# Mutations in an antibody Fv directed against a ChrR-like cupin domain

The target was a bacterial ChrR-like cupin domain-containing protein.

Target sequence (residues named without a prefix): MKEGWFVGDFEPTAYRTPAAEVCFKHHAKGEAWATHYHAMATEINLVVRGTMRANGQEFREGDIFVVDPGEVIAPEFLSDCELVVVKVPSLPGDKYPA

Starting Fv (heavy chain H: and light chain L:, each numbered sequentially): VH: QVQLQESGAEVMKPGASVKISCKATGYTFTSFLIEWMKQRPGGGLEYIGEIFPNDGTTYYNEKFKGKATFTADTSSNTAYMQLSSLTSEDSAVYYCARLGKGHHYWGQGTTLTVSS VL: DIELTQSPATLSVTPGDSVSLSCRASQSIYRSLHWYQQKSHEPPRLLIKYVSQSLSGIPSRFSGSGSGTDFTLSINSVETEDFGMYFCGQGYDVETTFGGGTKLEIK

All structures were predicted, and every statement about binding rests on computation rather than measurement.

## H:F52T and L:Y30N

The mutant combining H:F52T and L:Y30N was predicted to bind far more weakly than the starting design, which remained the incumbent. In CDR-H2, H:F52 had rested against G30, A32, E76 and L78, while L:Y30 in CDR-L1 had lain against R49. The mutant could not be placed reliably on the target. Lost aromatic surface was a plausible cause, although neither mutation could be blamed individually.

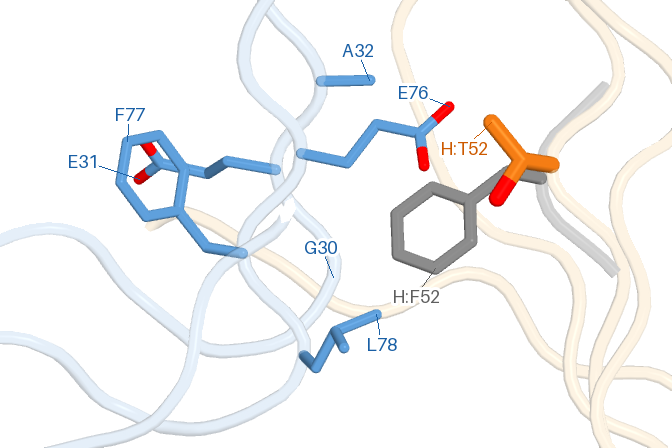
H:F52T overlaid on the incumbent's pose near G30, A32, E76 and L78, with the old side chain gray, the new one orange and target residues blue. Throughout, dashed lines are the polar contacts of just the one model drawn; a bond that most other predictions lack is treated as absent in the text.

## H:L99T, L:Y50R and L:T96G

Computed binding went down sharply with H:L99T, L:Y50R and L:T96G. Previously, H:L99 in CDR-H3 had packed against K29, and L:T96 in CDR-L3 had hydrogen-bonded to it. L:Y50 in CDR-L2 had contacted H26 and D80, hydrogen-bonding to the latter. No dependable pose emerged, so weakened support around K29 was only one possible explanation.

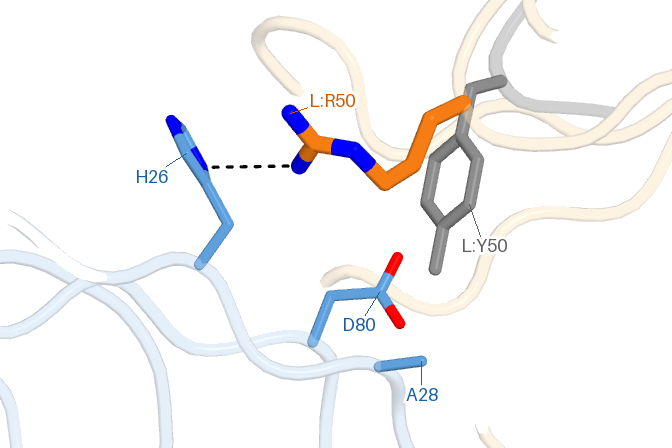
L:Y50R beside target residues H26, A28 and D80.

## H:S31T and L:Y50F

Predicted affinity was much lower for H:S31T with L:Y50F. H:S31 in CDR-H1 had formed a main-chain hydrogen bond with A32, which threonine could in principle retain. Phenylalanine, however, lacked the tyrosine hydroxyl available for bonding to D80. Chemistry thus cast suspicion on L:Y50F, but the pose was uncertain and the mutations were not separated.

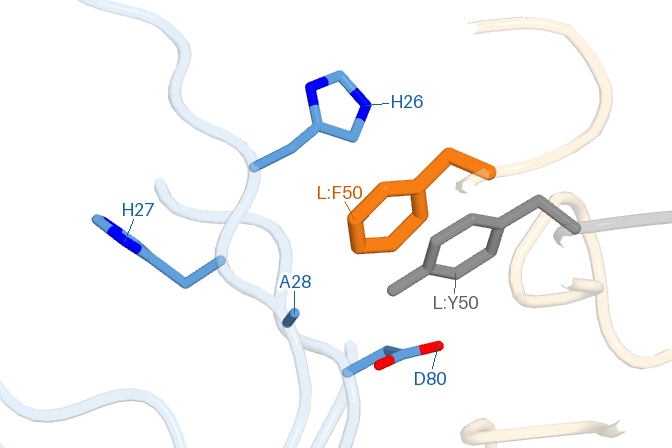
L:Y50F with H26, H27, A28 and D80 of the target.

## H:F52W

H:F52W was predicted to be harmless but offered no clear gain, and it was not retained. Tryptophan preserved the contacts with G30, A32, E76 and L78 and extended them to E31 and F77. The site apparently had room for a larger ring without rewarding the extra surface.

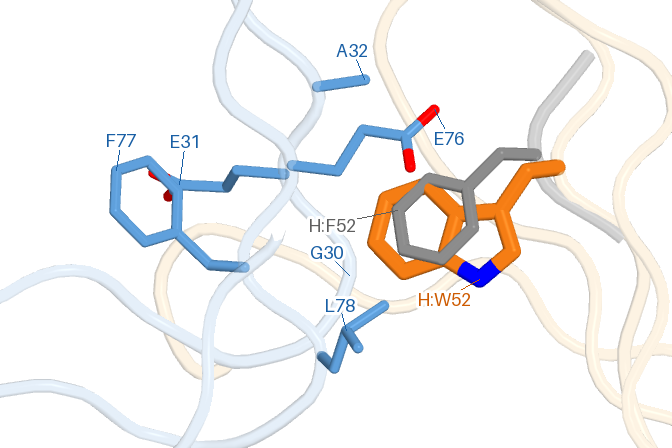
H:F52W against target segments G30–A32 and E76–L78.

## H:F52L

On its own, H:F52L was predicted to be very harmful. Whereas phenylalanine had spanned the target loops bearing G30 and L78, the leucine mutant had no trustworthy placement. Given the tolerance for tryptophan, this suggested that the position needed a broad, flat aromatic face, and that hydrophobicity alone was insufficient.

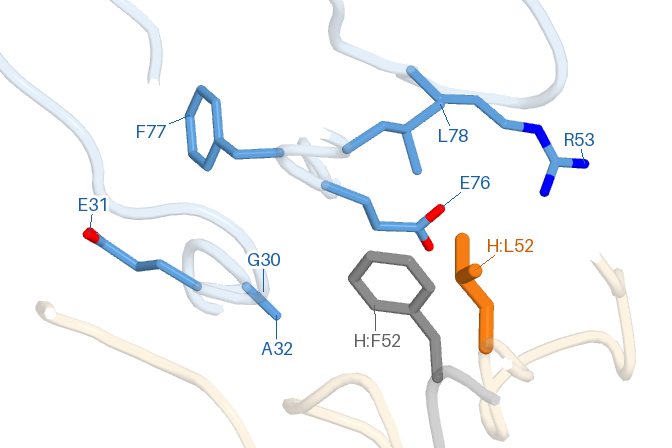
H:F52L among target residues G30, A32, R53, E76 and L78.

## H:Y59F and L:Y30M

With H:Y59F and L:Y30M, the Fv was predicted to bind more weakly. H:Y59 in CDR-H2 had hydrogen-bonded to E58 and leaned on L78. The mutations removed its hydroxyl and exchanged the ring beside R49 for a flexible methionine. The modelled complex was too uncertain to show which change mattered.

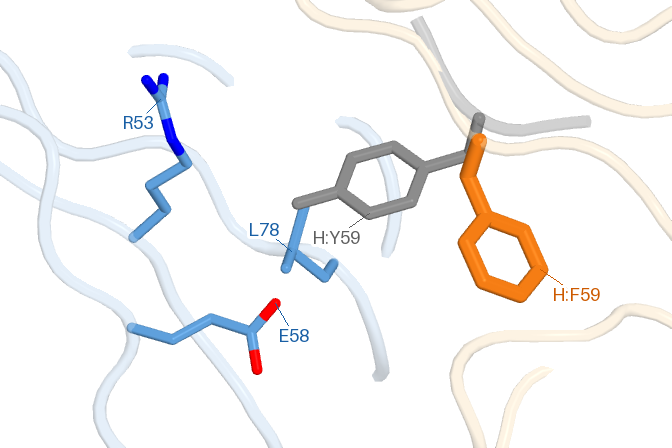
H:Y59F near target residues R53, E58 and L78.

## H:Y59N

Computed binding was essentially unchanged by H:Y59N, and the incumbent stood. The shorter asparagine lost the hydrogen bond to E58 and only grazed L78. Those contacts therefore seemed dispensable, making the missing hydroxyl a less likely explanation for the preceding result.

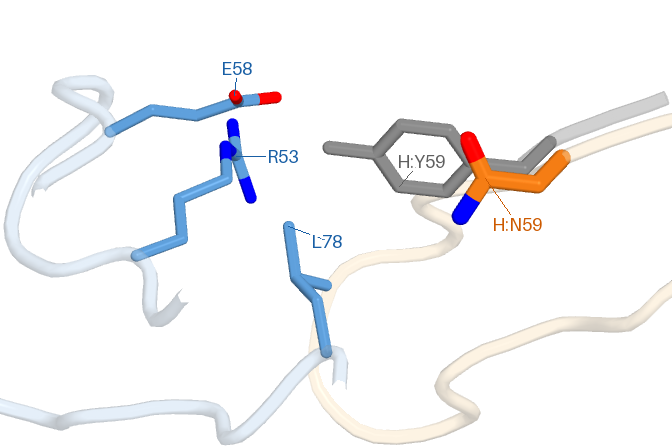
H:Y59N shown with R53, E58 and L78 of the target.

## H:Y59D and L:V94M

Together, H:Y59D and L:V94M lowered predicted affinity. L:V94 in CDR-L3 had nestled against T51 and L78 while its backbone bonded to K29, and H:Y59 had reached E58. The new contacts could not be established. Methionine may have fitted poorly, or aspartate may have been repelled by E58.

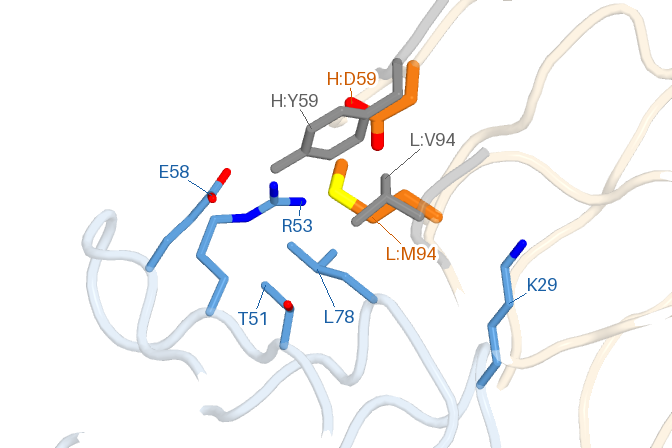
L:V94M and H:Y59D alongside target residues K29, T51, E58 and L78.

## H:F32W, H:T57V and L:Y30Q

The combination of H:F32W, H:T57V and L:Y30Q was predicted to be harmful. H:F32 in CDR-H1 had contacted E31, H:T57 in CDR-H2 had packed against and hydrogen-bonded to R53, and L:Y30 had met R49. The mutant enlarged a ring, removed a hydroxyl and replaced another ring with an amide. Without a credible pose, the cause remained unresolved.

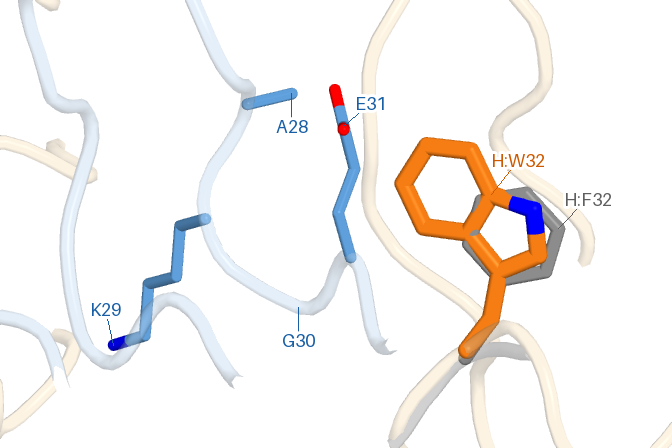
H:F32W next to the target segment A28–E31.

## L:Y30E, L:S32A and L:E95R

Computed binding fell steeply after L:Y30E, L:S32A and L:E95R. In CDR-L1, L:S32 had hydrogen-bonded to R49 and D80, which an alanine side chain could not do. L:E95 in CDR-L3 had only brushed K29, though arginine would bring a like charge into that neighborhood. The pose was unreliable, and any attraction between L:E30 and R49 evidently did not rescue the combination.

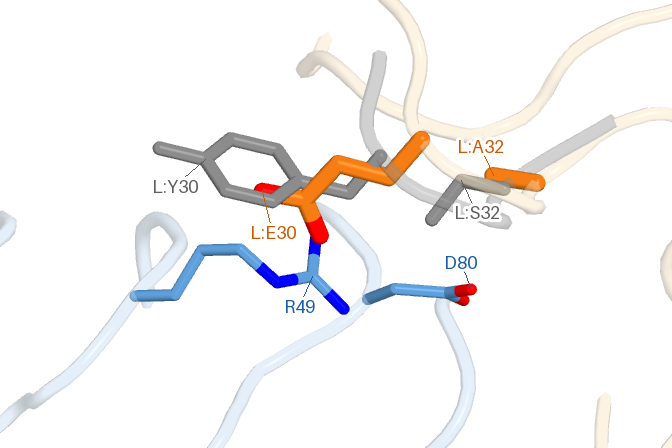
L:S32A and L:Y30E facing target residues R49 and D80.

## L:G91H

The L:G91H mutant was predicted to bind more tightly and became the incumbent. This CDR-L3 position kept its main-chain hydrogen bond with D80, and the new imidazole packed against K29. H:L33 in CDR-H1 also gained contact with K29, while the backbone of L:D93 lost its bond to that lysine. Fuller enclosure of the long lysine side chain probably outweighed the lost bond.

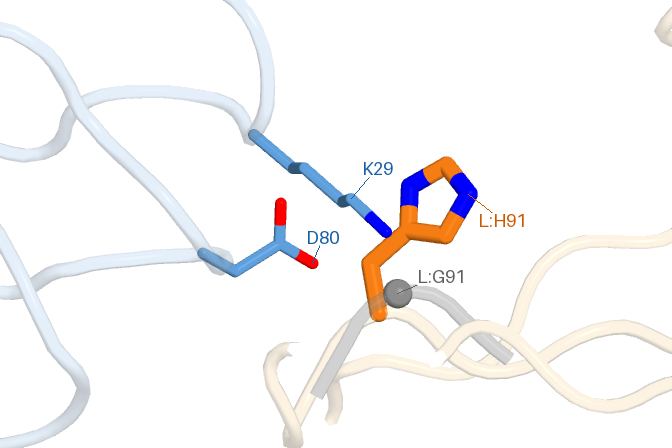
L:G91H with target residues K29 and D80.

## H:L33R and L:S32D

Relative to the new incumbent, H:L33R with L:S32D gave far lower predicted affinity. H:L33 had lain against K29 and G30, sharing a main-chain hydrogen bond with G30, and L:S32 had bonded to D80. Although no secure placement was obtained, each mutation introduced a charge near a like one, arginine by K29 and aspartate by D80, so repulsion was a reasonable inference.

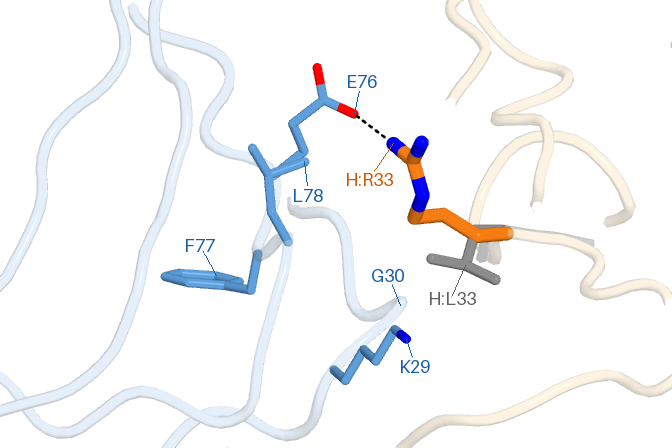
H:L33R near target residues K29, G30 and E76–L78.

## L:V94F

L:V94F was predicted to be strongly harmful. Phenylalanine retained the backbone bond to K29 and the contact with L78, but lost valine's packing against T51. Considered alongside the earlier methionine mutant, this suggested that a compact, branched side chain fitted the surface better than a long or bulky one.

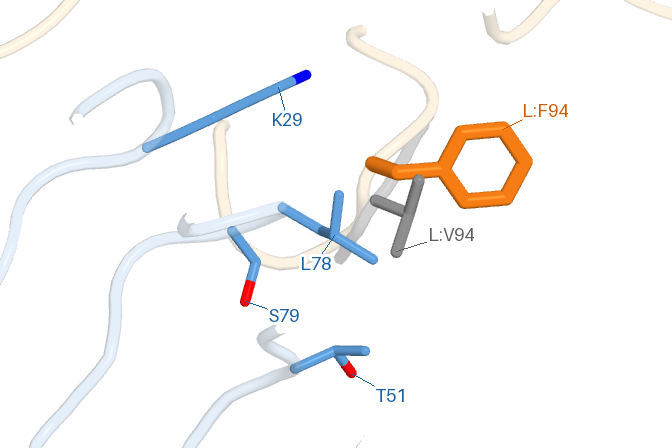
L:V94F beside target residues K29, T51, L78 and S79.

## L:Y30R

Predicted affinity stayed about level with L:Y30R, which was not carried forward. Arginine still lay against R49, now bringing like charges together, and formed a salt bridge with E82. Elsewhere, H:Y59 lost its contacts with E58 and L78. The gains and losses may have cancelled, and an aromatic ring was apparently not essential beside R49.

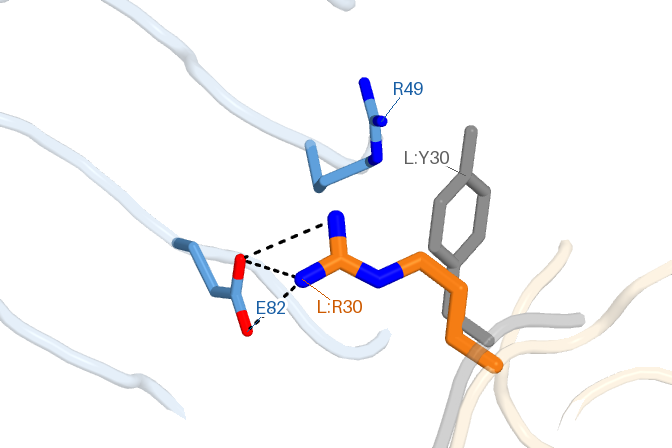
L:Y30R with target residues R49 and E82.

## H:T57I and H:K101E

Computed binding went up with H:T57I and H:K101E, and both joined L:G91H in the incumbent. Isoleucine gave up threonine's hydrogen bond to R53 and kept only marginal contact there. In CDR-H3, packing of H:K101 against E31 gave way to a backbone hydrogen bond from H:E101. These contacts did not readily explain the gain, particularly with a new negative charge near E31, and neither mutation was tested alone.

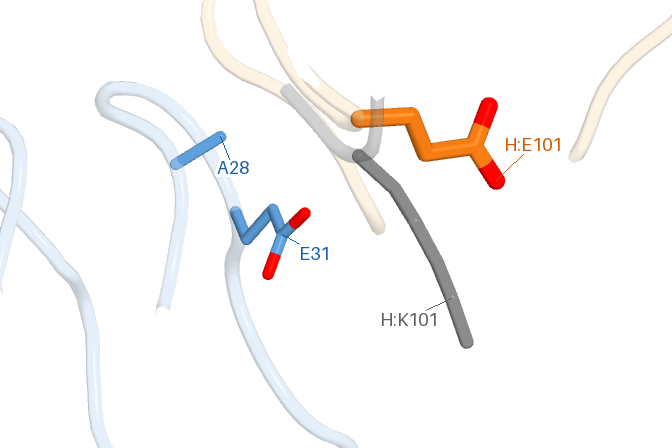
H:K101E near target residues A28 and E31.

## H:L33A, H:D55P and H:Y59T

The mutant bearing H:L33A, H:D55P and H:Y59T was predicted to bind more tightly, and it replaced the incumbent. H:A33 no longer reached K29 but kept its packing and main-chain bond with G30. In CDR-H2, H:D55 had placed a negative charge close to E76, whereas the neutral proline scarcely met it. H:T59 lost tyrosine's contacts with E58 and L78 and made no lasting new ones.

Meanwhile, H:I57 gained packing against E76, as did H:L99 against G30. The hydrogen bonds from H:N54 to E76 and from the L:Y92 backbone to S79 disappeared, along with the packing of L:Y50 against D80. Relief of repulsion near E76 may have contributed, but the credit belonged to the set as a whole.

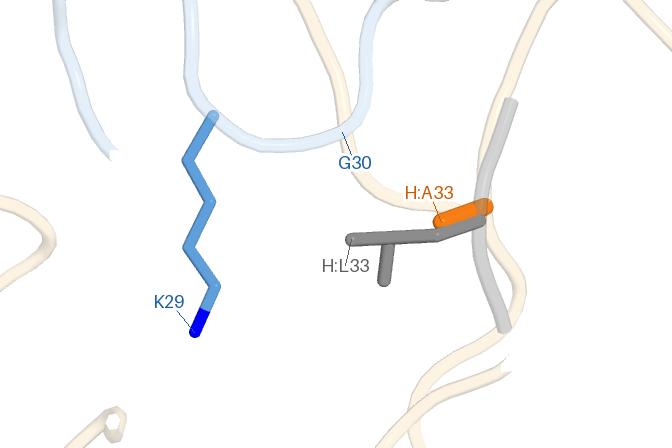
H:L33A beside target residues K29 and G30.

## H:F52L and L:S32G

Adding H:F52L and L:S32G to this incumbent made predicted affinity much lower. Leucine touched G30 and E76 but no longer A32 or L78, consistent with a need for an aromatic face. Glycine forfeited serine's hydrogen bond and packing with D80. L:H91 gained a hydrogen bond to D80, while H:G100 lost its main-chain bond with K29. Because H:F52L alone had already been predicted to be harmful, the cost of L:S32G remained unclear.

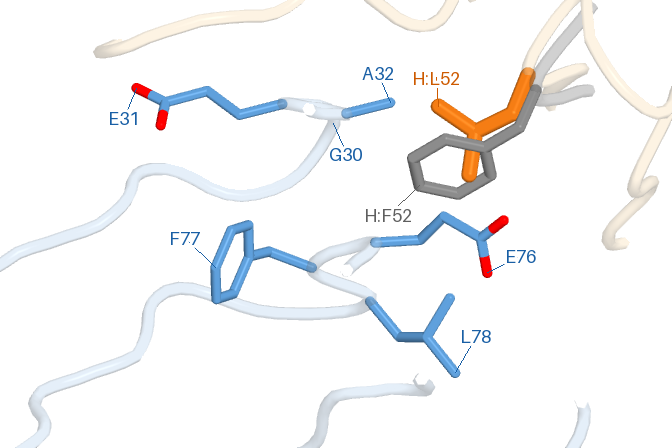
H:F52L with target segments G30–A32 and E76–L78.

## H:F32I, H:F52T and H:L99K

Computed binding dropped markedly with H:F32I, H:F52T and H:L99K, leaving the incumbent in place. The mutations removed the ring against E31 and the ring spanning G30 and L78, and put a positive charge where leucine had contacted K29 and G30. Lost packing and repulsion were both plausible, but the complex could not be modelled with confidence.

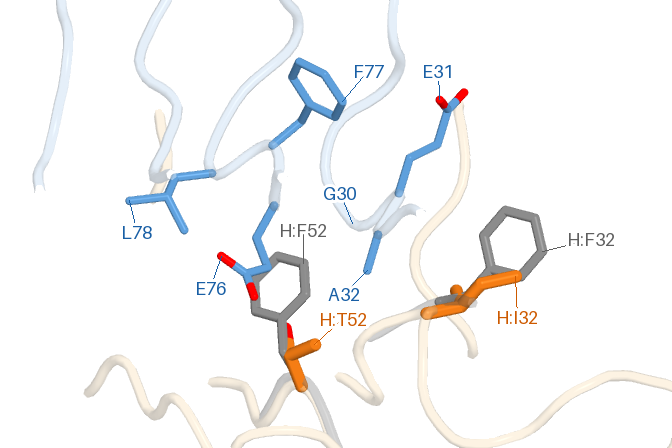
H:F52T and H:F32I superimposed on the incumbent's pose, with target segments G30–A32 and E76–L78.

## The resulting design

The best design overall carried L:G91H, H:T57I, H:K101E, H:L33A, H:D55P and H:Y59T. It was predicted to bind far more tightly than the starting Fv, and its interface was modelled with confidence.

Final sequence: VH: QVQLQESGAEVMKPGASVKISCKATGYTFTSFAIEWMKQRPGGGLEYIGEIFPNPGITTYNEKFKGKATFTADTSSNTAYMQLSSLTSEDSAVYYCARLGEGHHYWGQGTTLTVSS VL: DIELTQSPATLSVTPGDSVSLSCRASQSIYRSLHWYQQKSHEPPRLLIKYVSQSLSGIPSRFSGSGSGTDFTLSINSVETEDFGMYFCGQHYDVETTFGGGTKLEIK

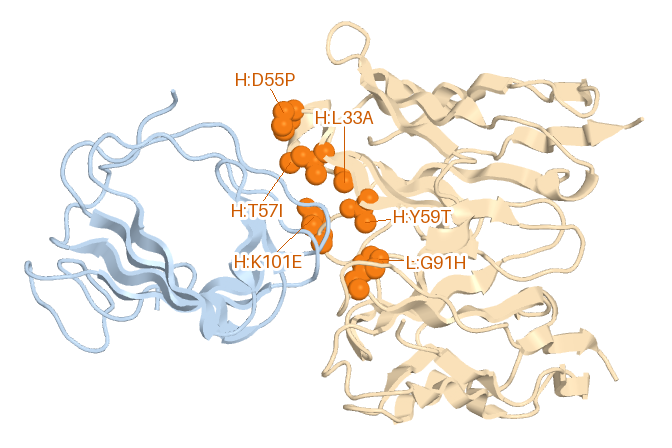
The final complex, with the target pale blue, the binder pale orange and side chains that differ from the start as orange spheres.

## What the predictions favored

The predictions favored a binder that surrounded K29 with complementary chemistry. In the final model, H:E35 and H:E50 formed salt bridges with this lysine, H:L99 and L:H91 packed against it, and L:T96 and the backbones of H:G100 and L:V94 supplied hydrogen bonds. L:G91H was the only mutation predicted to be helpful in isolation. The adjoining target loop was held by main-chain bonds from H:A33 and H:S31, with H:F32 against E31.

The clearest side-chain preferences were an aromatic ring at H:52, either phenylalanine or tryptophan, and a compact valine at L:94. Serine at L:32 beside D80 and tyrosine at L:50 beside H26 also appeared worth preserving, although they were changed only in combination. L:30 accepted arginine and H:59 accepted asparagine, while uncharged, nonpolar residues at H:55 and H:57 belonged to favorable combinations.

The predictions argued most directly against leucine at H:52 and phenylalanine at L:94. More tentatively, they disfavored new positive charges around K29 and a negative charge beside D80.